The surface that this binder covers is mostly helical, with loops along its edges, and it mixes charged side chains with hydrophobic ones. It belongs to a bacterial helix-turn-helix domain protein, and the binder is an antibody Fv with a heavy chain (HC) and a light chain (LC). Every structure and effect described here comes from a computed model of the interface, not from measurement.

Target sequence: MAKAPENFAETVKEVRQQLGLSQEELAHELGVSFSTINRWENSKTVPFKLARRQFEAFCVRMKEQGKLKHD

Starting design: VH: EVQLVESGGGLVQPGGSLRLSCAASGFTFGDYEMNWVRQAPGKGLEWVGEINSKWSAYTTHYAESVKGRFTISRDDSKNSLYLQMNSLKTEDTAVYYCARRTLVLPPDGHLISGLDPWGQGTTVTVSS VL: DIVMTQTPLSLSVTPGQPASISCKSSQSLVNAFGYDDLNWVLQKPGQSPQRLIYEASNRDSGVPDRFSGSGSGTDFTLKISRVEAEDVGVYYCMQNLGPYTFGQGTKLEIK

The predicted pose of the binder on its target:
């Protein structure tokens, strides 16, 4: 499937907004391009396995640091 | 302590169906990719499939040997992972383990990965 | 799929003697960060698998220092410097660069 699911796109945007990051700043944190983050948030592409897992690990770390809330 | 406990194994005839469960405790279940791995009698370990965390929209992937017959799902509110097995074959006879994918991102940015911990397993026998 | 080949498939070792297990992958396991996505897993008799080594050479918590992992790329080795009775079981190498695959397993027995 070439298109990111809508709830993934919303998740990326919510995480970025909670952290107070621009798309460019989130891209730097994850080691991907700005256009990659933009495409994720607009449901244009599905992330590669490594990038997806890096995003997951980043979110867990931010929760552990108290910077990100998880219901 | 982190624990995974499988249940739902049993004896079933070829062509039958069975649903396995894995109860998780001691960690924030919704944050982690979960996996099923099986081991046929006297044989080695074989990956069955994965279901991603909420951070990756719960997408699933399967080994070719089970595609179209098995479905992995989860219910994060119940800390539970499921494996629905349909159209069972004698080759599906195995002990089935659930396993958590480790999810550690040290400050240097590399992703540490692997399956830890594993549950105790539940036995599925597909026999006439 | 990445094929993992273990040798030997069986070892019989006198207590106190060393043991060595080889694992070879059909392609490099080095990930985009420069680390080997290779784990060693032990399944003791009647028990579920447990992780011993991650990233080819890092011991998991509680794993004795007589266990060591080495190698890179496609060639990996697990060594036990002095085998003890509690070390019996089947050792698997496992890659997680792609869809998970396991070596055939190496059964370690006490002679």
């Amino acid at each position: 499937m070439a298109k990111a699911p809508e709830n993934f796109a919303e998740t990326v945007k919510e995480v970025r907004q909670q952290l107070g990051l621009s798309q460019e700043e989130l891209a730097h944190e994850l080691g991907v391009s700005f256009s990659t983050i933009n495409r994720w948030e607009n449901s244009k592409t599905v992330p590669f396995k490594l990038a997806r897992r890096q995003f997951e690990a980043f979110c867990v770390r931010m929760k552990e640091q108290g910077k990100l809330k998880h219901d | 302590e982190v624990q995974l406990v499988e249940s739902g194994g049993g004896l079933v005839q070829p062509g039958g169906s069975l649903r396995l469960s894995c109860a998780a405790s001691g960690f924030t279940f919704g944050d982690y990719e979960m996996n099923w791995v099986r081991q046929a009698p006297g044989k080695g370990l074989e990956w069955v499939g994965e279901i991603n965390s909420k951070w990756s929209a719960y997408t699933t992937h399967y080994a070719e040997s089970v595609k179209g017959r098995f479905t992995i799902s989860r219910d994060d509110s119940k800390n539970s992972l499921y494996l629905q097995m349909n159209s069972l074959k004698t080759e599906d006879t195995a002990v089935y383990y659930c396993a958590r994918r480790t999810l550690v991102l040290p400050p240097d940015g590399h992703l540490i990965s692997g399956l830890d911990p594993w549950g105790q397993g539940t036995t599925v026998t597909v026999s006439s | 799929d990445i094929v993992m080949t273990q040798t030997p498939l069986s070892l019989s070792v006198t207590p106190g003697q060393p043991a060595s297990i080889s694992c070879k992958s059909s392609q490099s396991l080095v990930n985009a960060f420069g680390y080997d996505d290779l784990n060693w897993v032990l399944q003791k008799p009647g028990q579920s698998p447990q992780r011993l080594i991650y990233e080819a050479s890092n011991r998991d918590s509680g794993v004795p220092d007589r266990f060591s992992g080495s190698g890179s790329g496609t060639d990996f080795t697990l060594k036990i410097s002095r085998v003890e009775a509690e070390d019996v079981g089947v050792y698997y190498c496992m890659q997680n660069l792609g869809p998970y695959t396991f070596g055939q397993g190496t059964k370690l027995e006490i002679k």

Numbering runs sequentially along each chain, without an antibody numbering scheme. Binder residues carry HC or LC, and all others belong to the target. Each trial is compared with the reference, the best design so far, which at first is the starting design.

What happens with HC p.Leu111Asn, which puts a polar amide in place of a CDR-H3 leucine resting against the target's Arg53? The mutation is predicted to be neutral, and the reference stays. The asparagine only grazes Leu50, Arg53 and Gln54, while HC Trp55 gains contact with Lys63 and HC Leu103 loses contact with Glu56. Either the leucine contributes little, or these shifts offset one another.

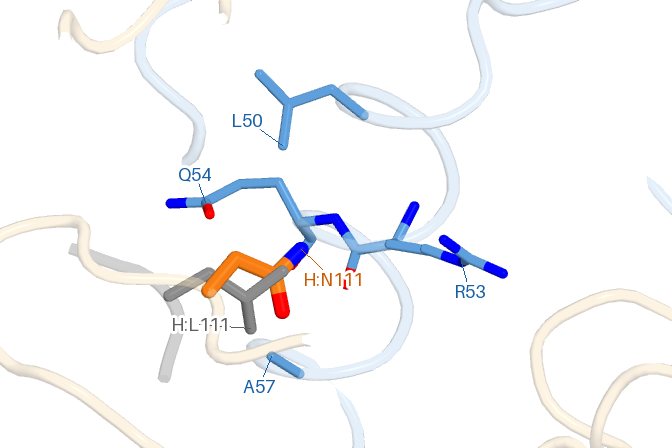
HC p.Leu111Asn, with the old side chain in gray, the new one in orange, and target Leu50, Arg53, Gln54 and Ala57 in blue. Each close-up shows one of several predicted models, with close polar atoms joined by dashes; the text counts only contacts that most of the models share.

HC Arg101 in CDR-H3 also lies against Arg53, bringing like charges close together. How does HC p.Arg101Lys fare? It underperforms in silico and is dropped. The variant has no reliably predicted placement, so its contacts cannot be read. Lysine may keep the repulsion while losing the packing of arginine's flat end group.

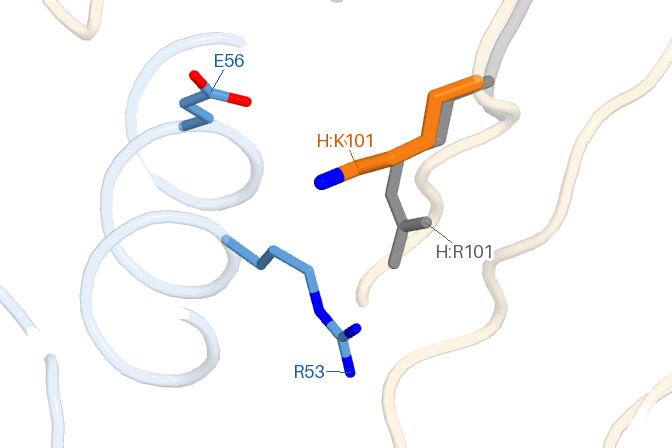
HC p.Arg101Lys beside target Arg53 and Glu56.

In CDR-H2, HC Ser53 makes only glancing contact with Glu56. What does the aromatic ring of HC p.Ser53Tyr do? Computed binding goes down, so serine stays. The geometry of the complex becomes uncertain, and crowding by the much larger side chain is only a plausible explanation.

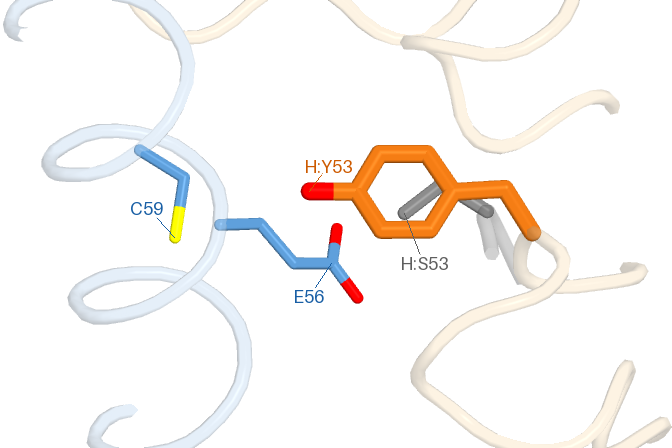
HC p.Ser53Tyr laid onto the reference's pose, with target Glu56 and Cys59.

HC Leu103 in CDR-H3 lies across Glu56, Ala57 and Val60 on a target helix. What follows when HC p.Leu103Lys brings a positive charge here? The mutation is predicted to destabilize the complex and is set aside. No dependable binding arrangement emerges. Lysine could in principle pair with Glu56, but the nonpolar surface of Ala57 and Val60 probably suits leucine better.

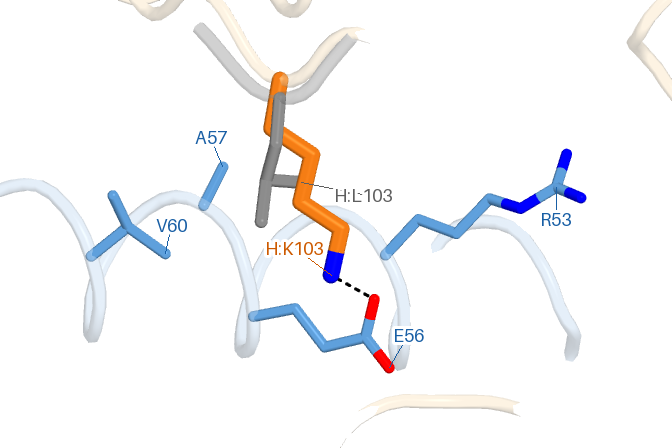
HC p.Leu103Lys with target Arg53, Glu56, Ala57 and Val60.

The ring of HC Trp55 in CDR-H2 touches Val15, Glu56, Cys59, Leu68 and His70. How does the slimmer side chain of HC p.Trp55Met compare? Computed binding is about the same, and tryptophan remains. Methionine settles against Thr11, Phe55, Glu56 and Cys59. Elsewhere, the binder gains packing with Gln54, Phe48 and Val32, while HC Lys54 loses its packing with His70 and HC Ala57 with Phe8. A flexible hydrophobic residue seems able to serve here, with the contacts redistributed.

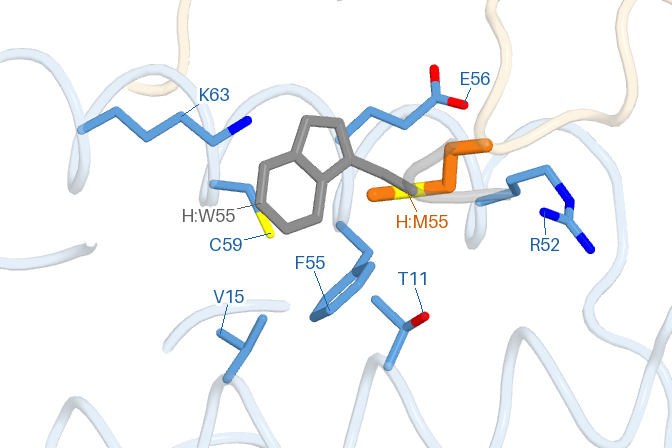
HC p.Trp55Met among target Thr11, Val15, Phe55, Glu56 and Cys59.

HC Asp31 in CDR-H1 touches Val60 and forms a salt bridge with Lys63. What comes of reversing its charge with HC p.Asp31Arg? This is expected to reduce affinity, and aspartate is retained. The model cannot place the variant with confidence, but a likely cause is that attraction to Lys63 turns into repulsion.

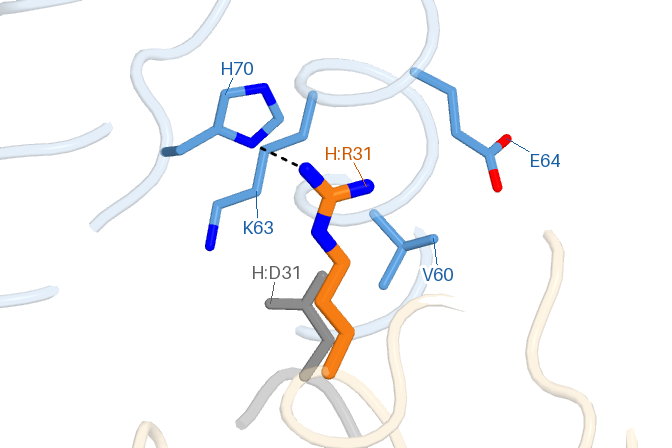
HC p.Asp31Arg near target Val60, Lys63, Glu64 and His70.

HC Leu105 in CDR-H3 nestles against Ala57, Phe58 and Arg61, with a backbone hydrogen bond to Arg61. How does an acid fare here, in HC p.Leu105Asp? The mutation is predicted to be deleterious and is not kept. With no trustworthy structure, we can only infer that losing hydrophobic contact and partly burying a charge cost more than any attraction to Arg61 repays.

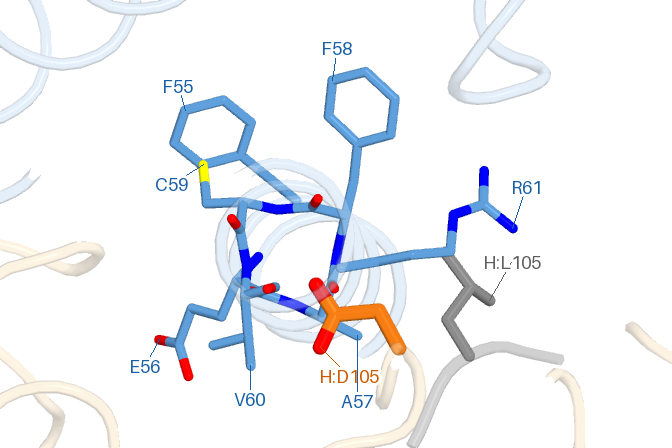
HC p.Leu105Asp laid onto the reference's pose, with the target stretch from Phe55 to Arg61.

HC Asn52 in CDR-H2 forms a hydrogen bond with the target's Arg52. What happens when HC p.Asn52Val makes this side chain nonpolar? The variant performs on a par with the reference in silico, so asparagine stays. Valine leans against Arg52, and this packing may make up for the missing hydrogen bond.

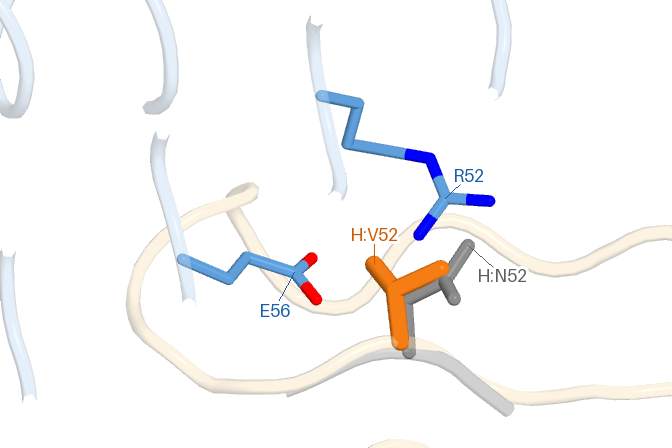
HC p.Asn52Val beside target Arg52 and Glu56.

In CDR-L3, LC Gly98 makes a backbone hydrogen bond to Lys49. What does adding a long side chain with LC p.Gly98Met do? Computed binding goes down, and the reference is unchanged. The predicted arrangement is too uncertain to show why. Space may be limited here, or the loop may prefer a shape that methionine adopts less easily.

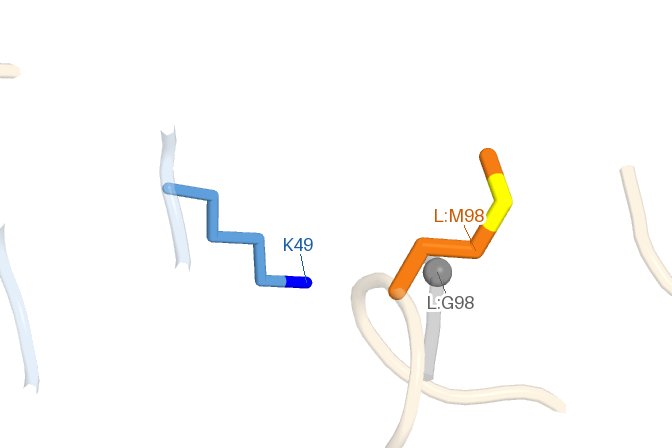
LC p.Gly98Met laid onto the reference's pose, with target Lys49.

And what if the same glycine, with its backbone bond to Lys49, gives way to a short acid in LC p.Gly98Asp? The effect is predicted to be neutral, and glycine is kept. Aspartate merely brushes Lys49, with no salt bridge, and HC Ala57 loses contact with Phe8. Its smaller size or a loose attraction to the lysine may explain why it is tolerated where methionine is not.

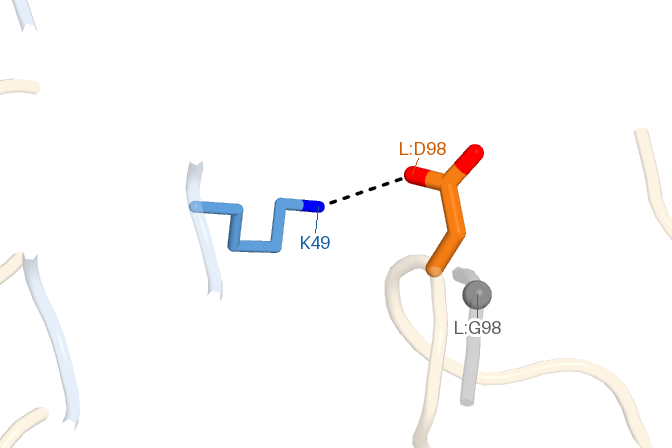
LC p.Gly98Asp beside target Lys49.

HC Pro106 in CDR-H3 lies just within reach of Arg61. What follows when HC p.Pro106Gln removes its rigid ring? Computed binding holds level, and the mutation is not carried forward. Glutamine finds no lasting partner on the target. Nearby, HC Leu111 gains a backbone hydrogen bond to Gln54 and HC Leu103 loses contact with Glu56, suggesting that the loop adjusts at little net cost.

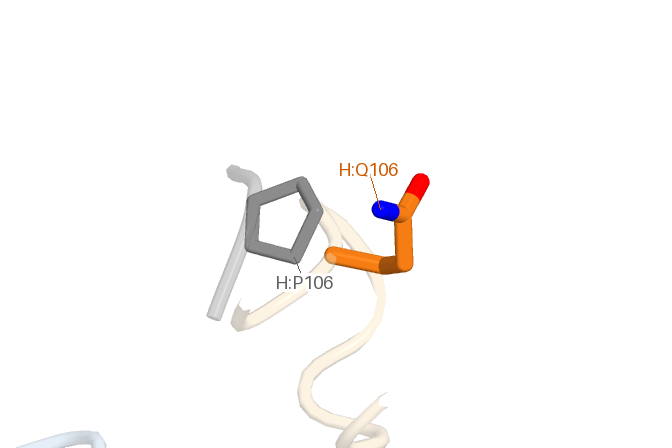
HC p.Pro106Gln, with no target residue close enough to be drawn.

HC Arg101 still holds its positive charge against Arg53. How does a small, branched hydrocarbon compare, in HC p.Arg101Val? The variant outperforms in silico and becomes the reference. Valine keeps contact with Arg53, and HC Leu103 now touches that arginine too, although HC Glu50 loses its salt bridge to it and HC Ala57 loses contact with Phe8. Taken with the lysine result, this suggests that the position favors packing against Arg53 without a competing positive charge.

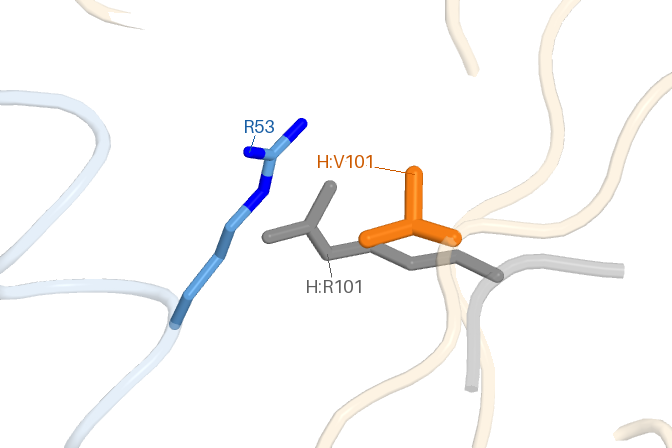
HC p.Arg101Val beside target Arg53.

LC Ala32 in CDR-L1 only skims Leu50. What does removing its methyl group with LC p.Ala32Gly do? Affinity is expected to stay about the same, so the reference keeps alanine. Glycine makes no consistent contact with the target, and the methyl group apparently adds little.

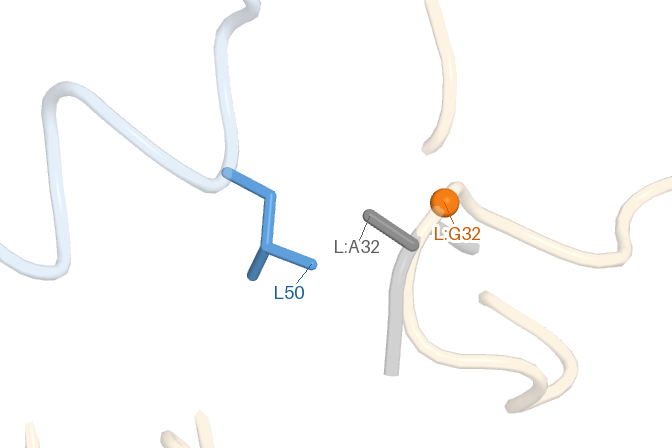
LC p.Ala32Gly near target Leu50.

Next door, LC Phe33 rests on Leu50 and Gln54. What happens when LC p.Phe33Gln trades the ring for an amide? The mutation is predicted to be beneficial and joins HC p.Arg101Val in the reference. Glutamine still lies against Leu50 but no longer against Gln54, so the contacts alone do not explain the gain. Perhaps a polar tip is better suited to a partly exposed site.

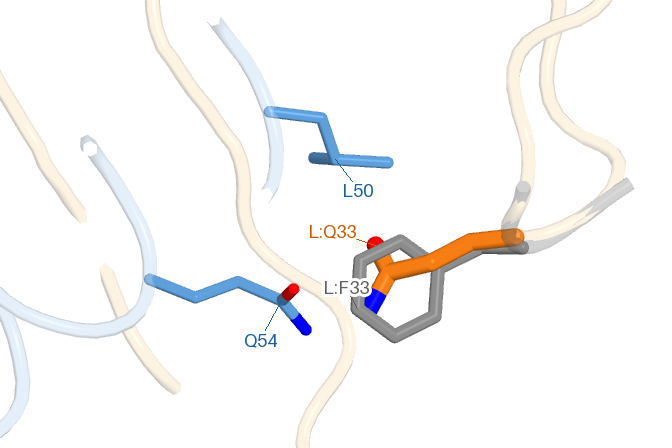
LC p.Phe33Gln with target Leu50 and Gln54.

In this reference, LC Gly98 retains its backbone hydrogen bond to Lys49. How does LC p.Gly98Gln fare? It is predicted to destabilize the complex and is dropped. Glutamine hardly reaches Lys49, which now forms hydrogen bonds with LC Asn96, while HC Leu105 loses both its packing and its backbone bond with Arg61. As with methionine, a long side chain seems hard to accommodate, and here it may shift the binder enough to disturb the other chain.

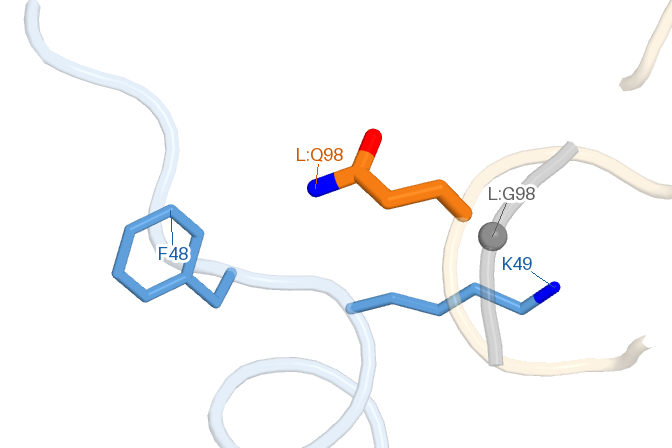
LC p.Gly98Gln with target Phe48 and Lys49.

HC Ser56 in CDR-H2 touches Arg52 and Glu56 and forms a hydrogen bond with the latter. What comes of the larger, nonpolar residue in HC p.Ser56Ile? Computed binding goes up, and the mutation enters the reference. Isoleucine gives up the hydrogen bond but keeps contact with both residues and also reaches Phe8. Covering that aromatic side chain probably yields more than a polar bond for which water can compete.

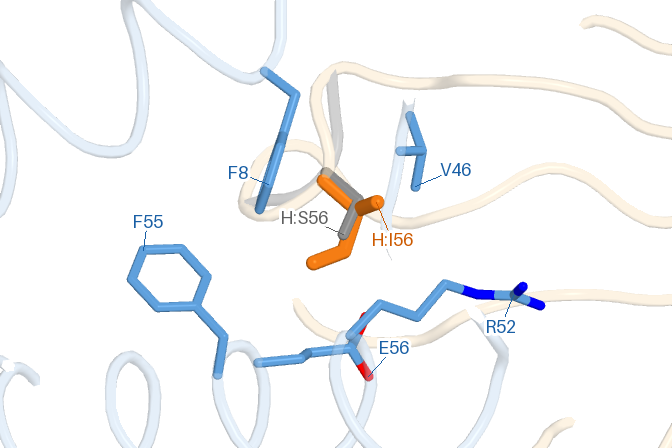
HC p.Ser56Ile among target Phe8, Val46, Arg52, Phe55 and Glu56.

The best design overall is HC p.Arg101Val/HC p.Ser56Ile/LC p.Phe33Gln. It outperforms the starting design in silico by a large margin, and its interface is predicted with confidence.

Final design: VH: EVQLVESGGGLVQPGGSLRLSCAASGFTFGDYEMNWVRQAPGKGLEWVGEINSKWIAYTTHYAESVKGRFTISRDDSKNSLYLQMNSLKTEDTAVYYCARVTLVLPPDGHLISGLDPWGQGTTVTVSS VL: DIVMTQTPLSLSVTPGQPASISCKSSQSLVNAQGYDDLNWVLQKPGQSPQRLIYEASNRDSGVPDRFSGSGSGTDFTLKISRVEAEDVGVYYCMQNLGPYTFGQGTKLEIK

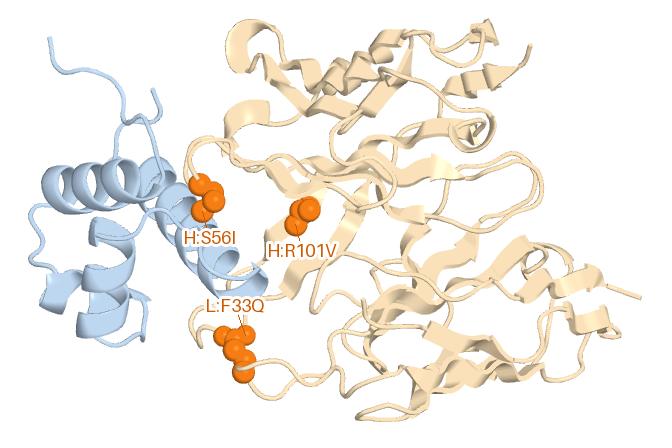
The whole final complex, with the target in pale blue, the binder in pale orange and the side chains that differ from the start as orange spheres.

So what does this target want from a binder? Around Arg52 and Arg53, the predictions favor acidic and uncharged partners. In the final model, HC Glu33 forms salt bridges with both arginines, and HC Glu50 with Arg52. HC Asn52 makes a hydrogen bond to Arg52, while HC Ser113, LC Asn96 and LC Tyr100 do so to Arg53. Of these, only HC Asn52 is varied in the trials, and valine does about as well. At HC position 101, directly against Arg53, a small nonpolar residue is favored over arginine or lysine.

The predictions also favor hydrophobic side chains along the helical surface. These are leucines at HC positions 103 and 105 around Ala57, isoleucine at HC position 56 reaching Phe8, and tryptophan or methionine at HC position 55 over Cys59. An acid is favored at HC position 31, facing Lys63, and glutamine is preferred to phenylalanine at LC position 33, beside Leu50. Small residues suit HC position 53, where serine forms a hydrogen bond with Glu56 in the final model, and LC position 98, where glycine or aspartate serves near Lys49.

HC positions 106 and 111 and LC position 32 tolerate the mutations tried. What the predictions disfavor is a positive charge facing Arg53 or Lys63, a charged replacement for either leucine around Ala57, and a bulky or long side chain at HC position 53 or LC position 98.